# Side-chain substitutions in a minibinder for ATG12

The binder covers a surface formed by one helix of the target, the neighbouring strands and the loops at either end of that helix. The target is the ubiquitin-like protein ATG12 from Neocallimastigaceae, and the binder is a 77-residue minibinder. None of these binders has been made or assayed, so all structures and binding effects are predictions.

Target sequence: MSEKIIVRFRAVGDAPLLKSPVFKVDGNKEFSTLINGLKIKLKQCSNLHFYINNSFSPSPDEIINNLYKCFGSGGELQVNYANMPAYG

Starting binder: HNINALGLTEKEVIEKYGEQAIIVARDLQREYRKWKEGRATKESVLSTFDDYWDFANEELRKYMPLLKKYYIEKLNQ

Computed backbone of the complex, before any changes:
């Protein structure tokens, strides 16, 4: 039985807002699943930056349940997303 | 060549099911490869469809059951 984790996405800066930002996901999957899911929902395949709290950007192969255990709060894992700034 | 289970090119998948279908197809190929290498379970491969269902629009949801049928067959070989 897969364990479901409640994930809340939060748009930062000028990143696109979600009408329904809360999702149940399989905690045995990797963080890349959350990245891919958000890209599917936003129809934006590039230039997104993902992080937890103020600055921690998980590796794409980090297990969601481990992230939840370390950073979860109030029964949820909050994942921030922002557009990457261009410097050139 | 065959980015998905239906023998369609990437262009054909995009035309029929939308650009975001490629994300699902590639992730399934990756998870299936992990299963072949003993690093994932059959349940993990098949649950990928559940993972993306709530993110998917109507077009993508037409593609996903077809892809799921293909992977059920592959996993049982």
């Amino acid at each position: 039985m897969s364990e479901k984790i409640i994930v809340r996405f939060r748009a930062v800066g000028d990143a696109p807002l979600l009408k329904s930002p809360v999702f149940k996901v399989d905690g045995n999957k990797e963080f890349s699943t959350l990245i891919n899911g958000l890209k599917i929902k936003l129809k934006q395949c590039s230039n997104l930056h993902f992080y937890i709290n103020n600055s921690f950007s998980p590796s794409p192969d980090e297990i969601i349940n481990n992230l939840y255990k370390c950073f979860g709060s109030g029964g949820e894992l909050q994942v921030n997303y922002a557009n990457m700034p261009a410097y050139g | 060549h065959n980015i998905n289970a239906l023998g369609l090119t990437e262009k054909e998948v995009i035309e029929k099911y939308g650009e975001q279908a490629i994300i699902v197809a590639r992730d399934l190929q990756r998870e299936y490869r992990k299963w072949k290498e003993g690093r994932a379970t059959k349940e993990s491969v098949l649950s990928t469809f559940d993972d993306y269902w709530d993110f998917a629009n109507e077009e993508l949801r037409k593609y996903m059951p077809l892809l799921k049928k293909y992977y059920i067959e592959k996993l049982n070989q």

The binder's second helix lays Q20 and I23 against the target helix around I40, while its R30 and K34 form salt bridges with target E30. On its third helix, S44, S47, T48 and D51 engage target K29, Y52 lies along the target helix, and F55 sits between that helix and the strands. Each trial alters the incumbent, the best binder so far, and is compared with it.

## Trial 1. N57→E

Modelled against the target, the N57→E variant shows essentially no change in affinity. Binder N57, in a loop, only grazes target K43, whereas glutamate rests against that lysine and forms a salt bridge. An exposed ion pair may gain little over the hydration it replaces. The starting binder remains the incumbent.

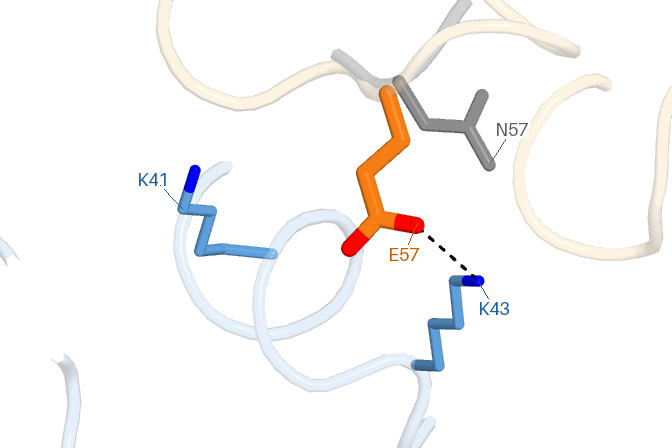
N57→E beside target K41 and K43, with the old side chain in gray, the new one in orange and target residues in blue. In every panel, a dashed line is a polar contact in that particular model; the discussion ignores those that don't recur across predictions.

## Trial 2. I23→H

The substitution I23→H is predicted to destabilize the complex and is not kept. On the binder's second helix, histidine touches target N36 and I40 just as isoleucine does. The partners are unchanged, so the likely cost is in the fit: a flat, polar ring complements I40 less well than a branched hydrocarbon.

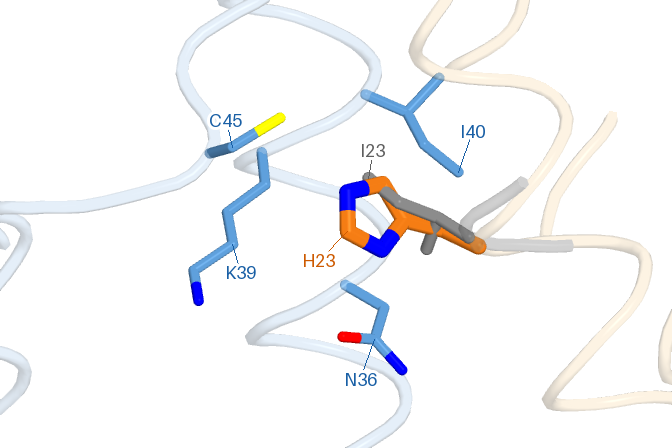
I23→H with target N36, K39, I40 and C45.

## Trial 3. I23→E

The computed outcome of I23→E is a large loss of binding. Glutamate holds neither target N36 nor I40, and binder Q20 loses touch with target K43. A carboxylate probably favors water over this partly nonpolar surface. Binder D51 gains a salt bridge to target K4, but this does not compensate, and I23 stays.

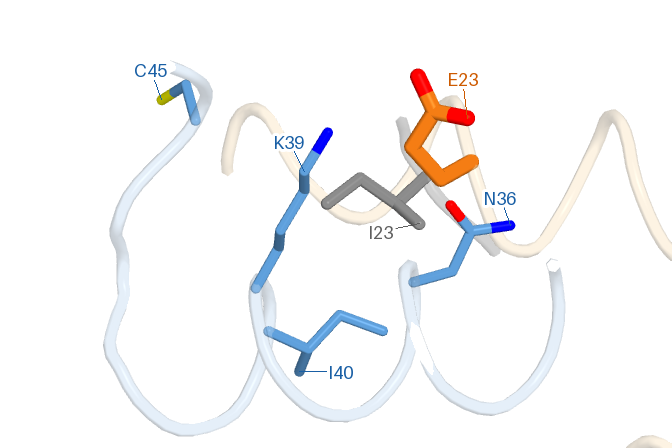
I23→E with target N36, K39, I40 and C45.

## Trial 4. I23→F and E31→R

Together, I23→F and E31→R are expected to weaken the complex greatly. The variant has no reliable placement on the target, so its contacts cannot be read. Phenylalanine may be too bulky for the isoleucine's place against target N36 and I40. However, binder E31, which has no lasting target contact, reverses its charge at the same time, so neither substitution can be singled out. Both are dropped.

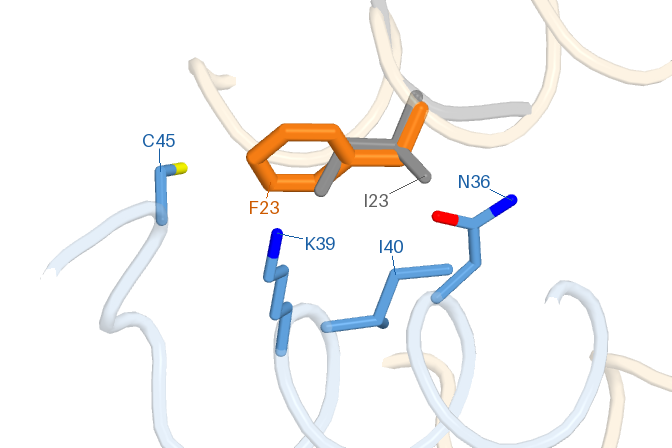
I23→F, with the variant laid onto the earlier design's pose, near target N36, K39, I40 and C45.

## Trial 5. Y52→D

For Y52→D, the predicted effect on binding is strongly unfavorable. Binder Y52 covers target T33, N36, G37 and I40 and hydrogen-bonds to N36; with aspartate, the binding arrangement becomes uncertain. Because G37 has no side chain, it leaves a shallow hollow that a large residue can cover. A short, charged one presumably cannot, and Y52 is retained.

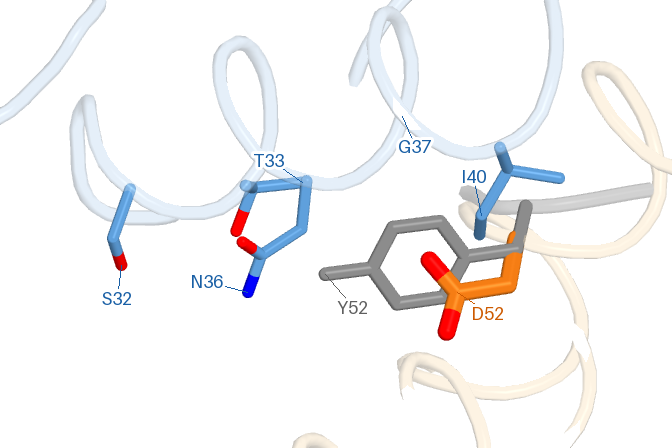
Y52→D with target S32, T33, N36, G37 and I40.

## Trial 6. E31→D and F55→M

The variant carrying E31→D and F55→M should bind far less tightly than the incumbent. Binder F55 ordinarily contacts target F9, F23 and V25 on the strands and G37, I40 and K41 on the helix, but this variant has no dependable docked structure. Losing the ring is the more obvious suspect, although the pair cannot be separated here. Neither is kept.

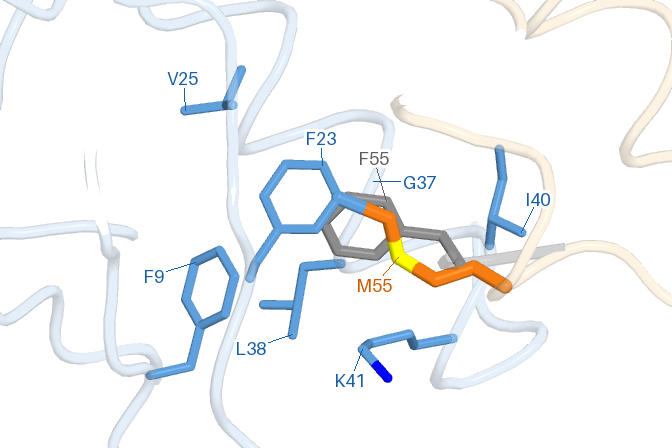
F55→M with target F9, F23, V25, G37, L38, I40 and K41.

## Trial 7. F55→M

On its own, F55→M gives a predicted loss in affinity. Methionine reaches only target F23 and G37, and binder Y52 loses contact with target T33. A slender, flexible chain apparently fills the pocket less completely than a ring. The loss is smaller than in trial 6, suggesting that E31→D adds to the damage there. F55 stays.

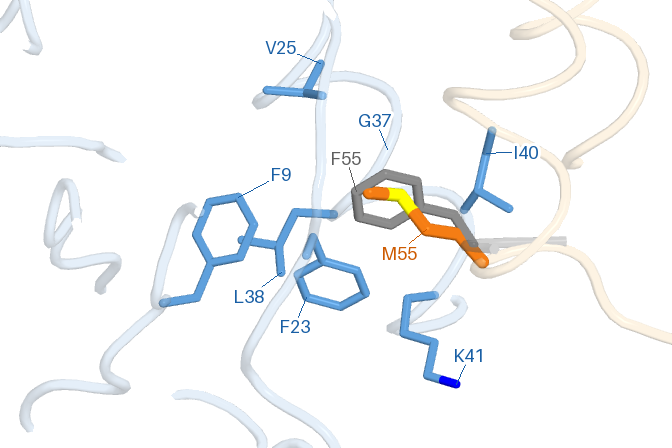
F55→M as a single substitution, with target F9, F23, V25, G37, L38, I40 and K41.

## Trial 8. D27→E

The substitution D27→E leaves the modelled stability of the complex about unchanged. Binder D27, on the second helix, only brushes target T33 and N36. The longer glutamate lies against N36 and hydrogen-bonds to it, but binder Y52 loses its own bond to that residue. One bond seems to be traded for another, and the incumbent stands.

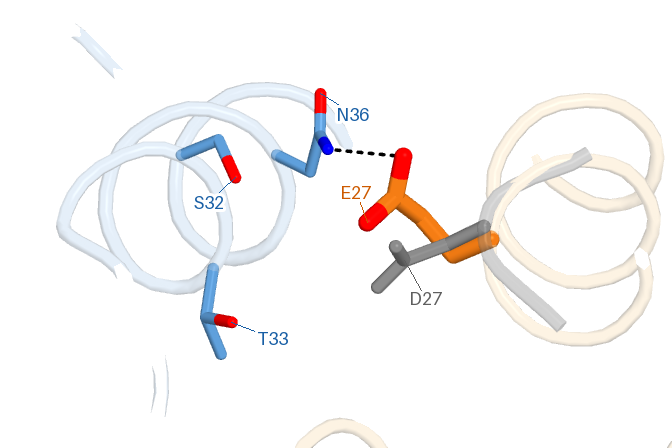
D27→E with target S32, T33 and N36.

## Trial 9. A56→L

The predicted outcome of A56→L is a loss of binding. At this binder loop position, leucine makes no more than alanine's marginal contact with target I40. Meanwhile, binder F55 loses I40, and binder D51 and Y52 lose target T33. Despite some new contacts elsewhere, the added bulk appears to unsettle the third helix, and A56 is retained.

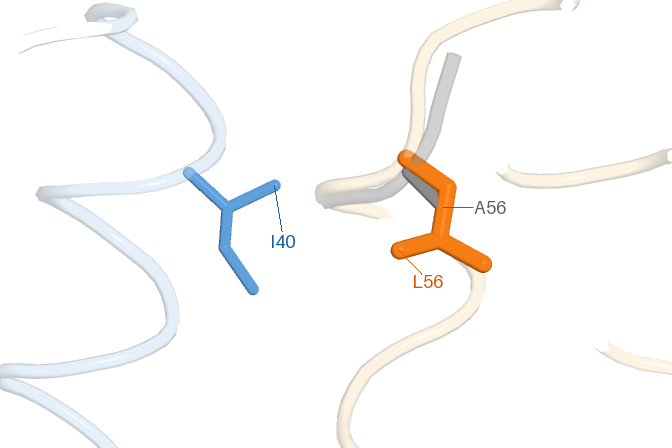
A56→L with target I40.

## Trial 10. Q20→L and A56→L

Combining Q20→L with A56→L is expected to weaken the complex. Binder L20 contacts target I40 and K43 as glutamine does, L56 remains at the margin of I40, and binder F55 again loses I40. The result resembles that of A56→L alone, so leucine at position 20 offers no evident rescue. Both are discarded.

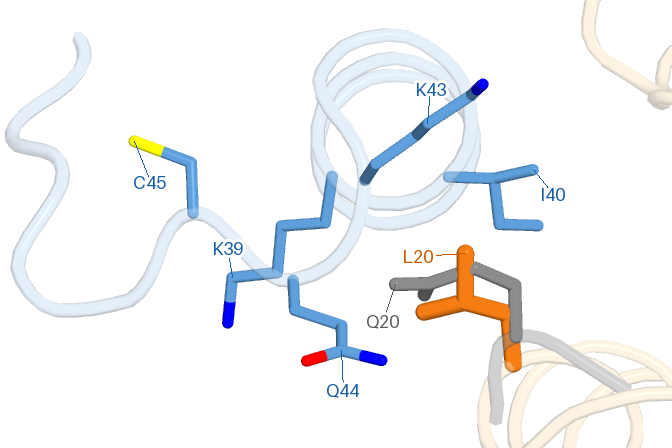
Q20→L with target K39, I40, K43, Q44 and C45.

## Trial 11. K34→R and F55→Y

For K34→R with F55→Y, the computed effect on binding is strongly unfavorable. Binder R34 keeps the salt bridge to target E30 and adds a hydrogen bond to the backbone of target N28. Binder Y55, however, retains only K41 from the phenylalanine's pocket, and the binder shifts on the target. A hydroxyl may be hard to accommodate in that nonpolar pocket, although the tyrosine is not tested alone. Neither substitution is carried forward.

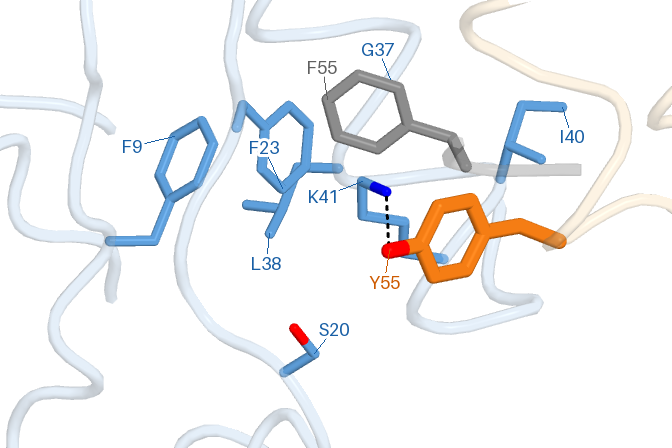
F55→Y with target F9, S20, F23, G37, L38, I40 and K41.

## Trial 12. Q20→E and D27→E

The variant with Q20→E and D27→E should bind more tightly than the incumbent. Binder E20 keeps the glutamine's contacts with target I40 and K43, and E27 hydrogen-bonds to target N36, this time with the Y52 bond intact. Binder D51 gains packing against target K29, while S44 loses its bond to that residue.

Since D27→E alone is about neutral, the gain points to Q20→E or to the combination. Attraction to target K43 is plausible, although no salt bridge appears. Both substitutions enter the new incumbent.

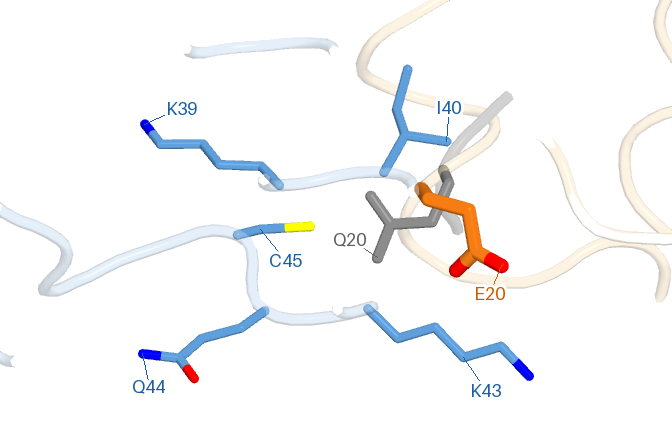
Q20→E with target K39, I40, K43, Q44 and C45.

## Trial 13. E19→L and F55→Y

Modelled against the target, the variant with E19→L and F55→Y shows a large loss in affinity. On the binder's second helix, L19 preserves the glutamate's contact with target C45. Binder Y55 touches only target F23 and K41, giving up F9, V25, G37 and I40. The parallel with trial 11 casts suspicion on the tyrosine without isolating it. The incumbent is unchanged.

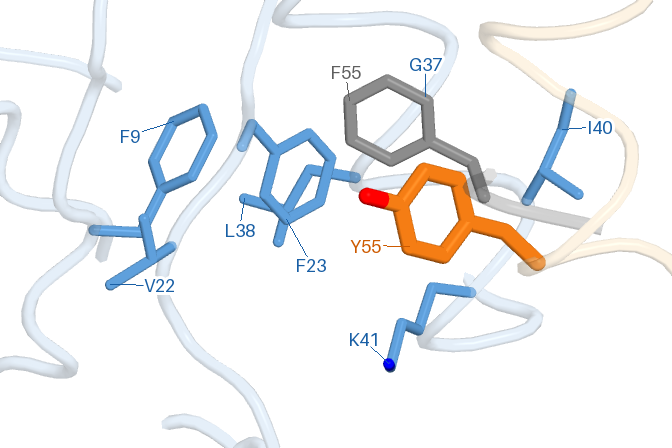
F55→Y with target F9, V22, F23, G37, L38, I40 and K41.

## Trial 14. E19→Q and Y52→M

The pair E19→Q and Y52→M is predicted to leave the complex about as stable as before. Binder Q19 still meets target C45. Binder M52 covers target T33 and G37 but gives up N36 and I40, while binder E27 and R30 gain hydrogen bonds to target T33 and S32, respectively. Set against Y52→D, this suggests that nonpolar cover here matters more than the hydroxyl. With no clear gain, the pair is not adopted.

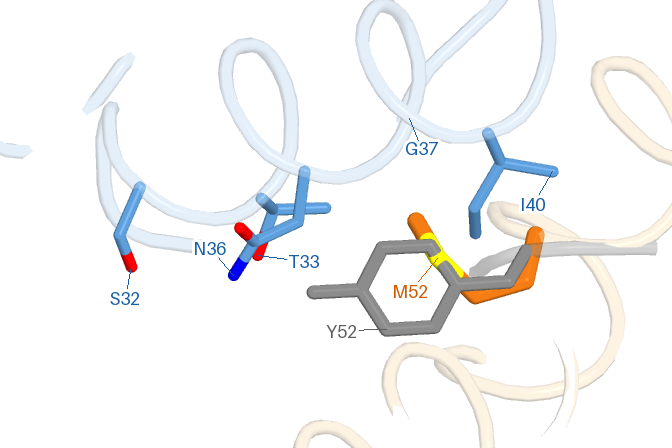
Y52→M with target S32, T33, N36, G37 and I40.

## Trial 15. E19→W and E27→L

The expected outcome of E19→W with E27→L is a loss of binding. Binder W19 extends from target C45 to K43, and L27 touches target N36 but cannot hydrogen-bond through its side chain. Binder I23 also loses N36, and F55 loses target I40. Either substitution could be responsible, and both are dropped.

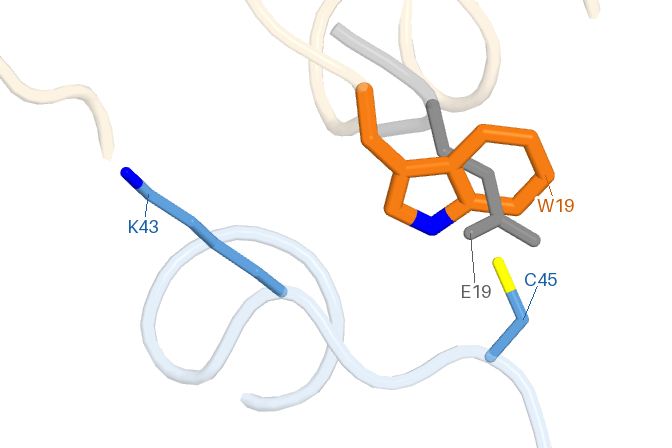
E19→W with target K43 and C45.

## Trial 16. L6→G

The substitution L6→G is expected to strengthen the complex and is carried forward. Neither leucine nor glycine at this binder loop position makes lasting contact with the target, so the contacts do not explain the gain. Glycine permits backbone angles that other residues disfavor and might ease the loop, but this is conjecture.

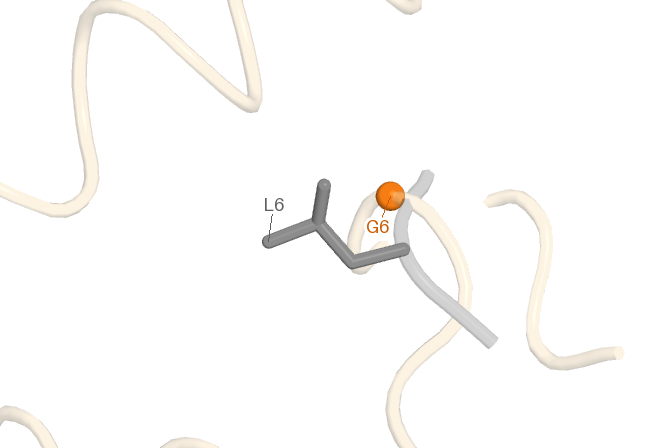
L6→G, with no target residue close enough to be drawn.

## The resulting binder

The best design overall carries L6→G, Q20→E and D27→E. It is predicted to bind better than the starting binder, and its interface is modelled with confidence.

Final binder: HNINAGGLTEKEVIEKYGEEAIIVARELQREYRKWKEGRATKESVLSTFDDYWDFANEELRKYMPLLKKYYIEKLNQ

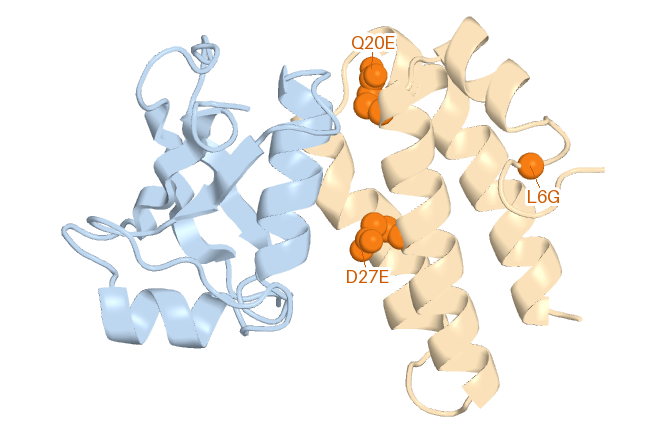
The whole final complex, with the target in pale blue, the binder in pale orange and side chains that differ from the start as orange spheres.

## What the target wants from a binder

The predictions favor a nonpolar core at binder positions 23, 52 and 55. Phenylalanine best suits position 55, in the pocket lined by target F9, F23, V25, G37, I40 and K41; methionine falls short, and both tyrosine variants fare much worse. Isoleucine suits position 23, against target N36 and I40, in preference to polar or charged residues. Position 52 appears to need a large, uncharged side chain over target T33 and G37: tyrosine, or possibly methionine.

Around this core, the predictions favor glutamates together at binder position 20, beside target K43, and position 27, bonded to target N36. Binder R30 pairs with target E30, and S47 and D51 hold target K29, although these residues are never varied. Away from the interface, glycine is preferred to leucine at position 6.

The substitutions to avoid are those that put an acid at position 23 or 52, replace F55, or add bulk at position 56. A new salt bridge or hydrogen bond at the rim does not by itself ensure a predicted gain.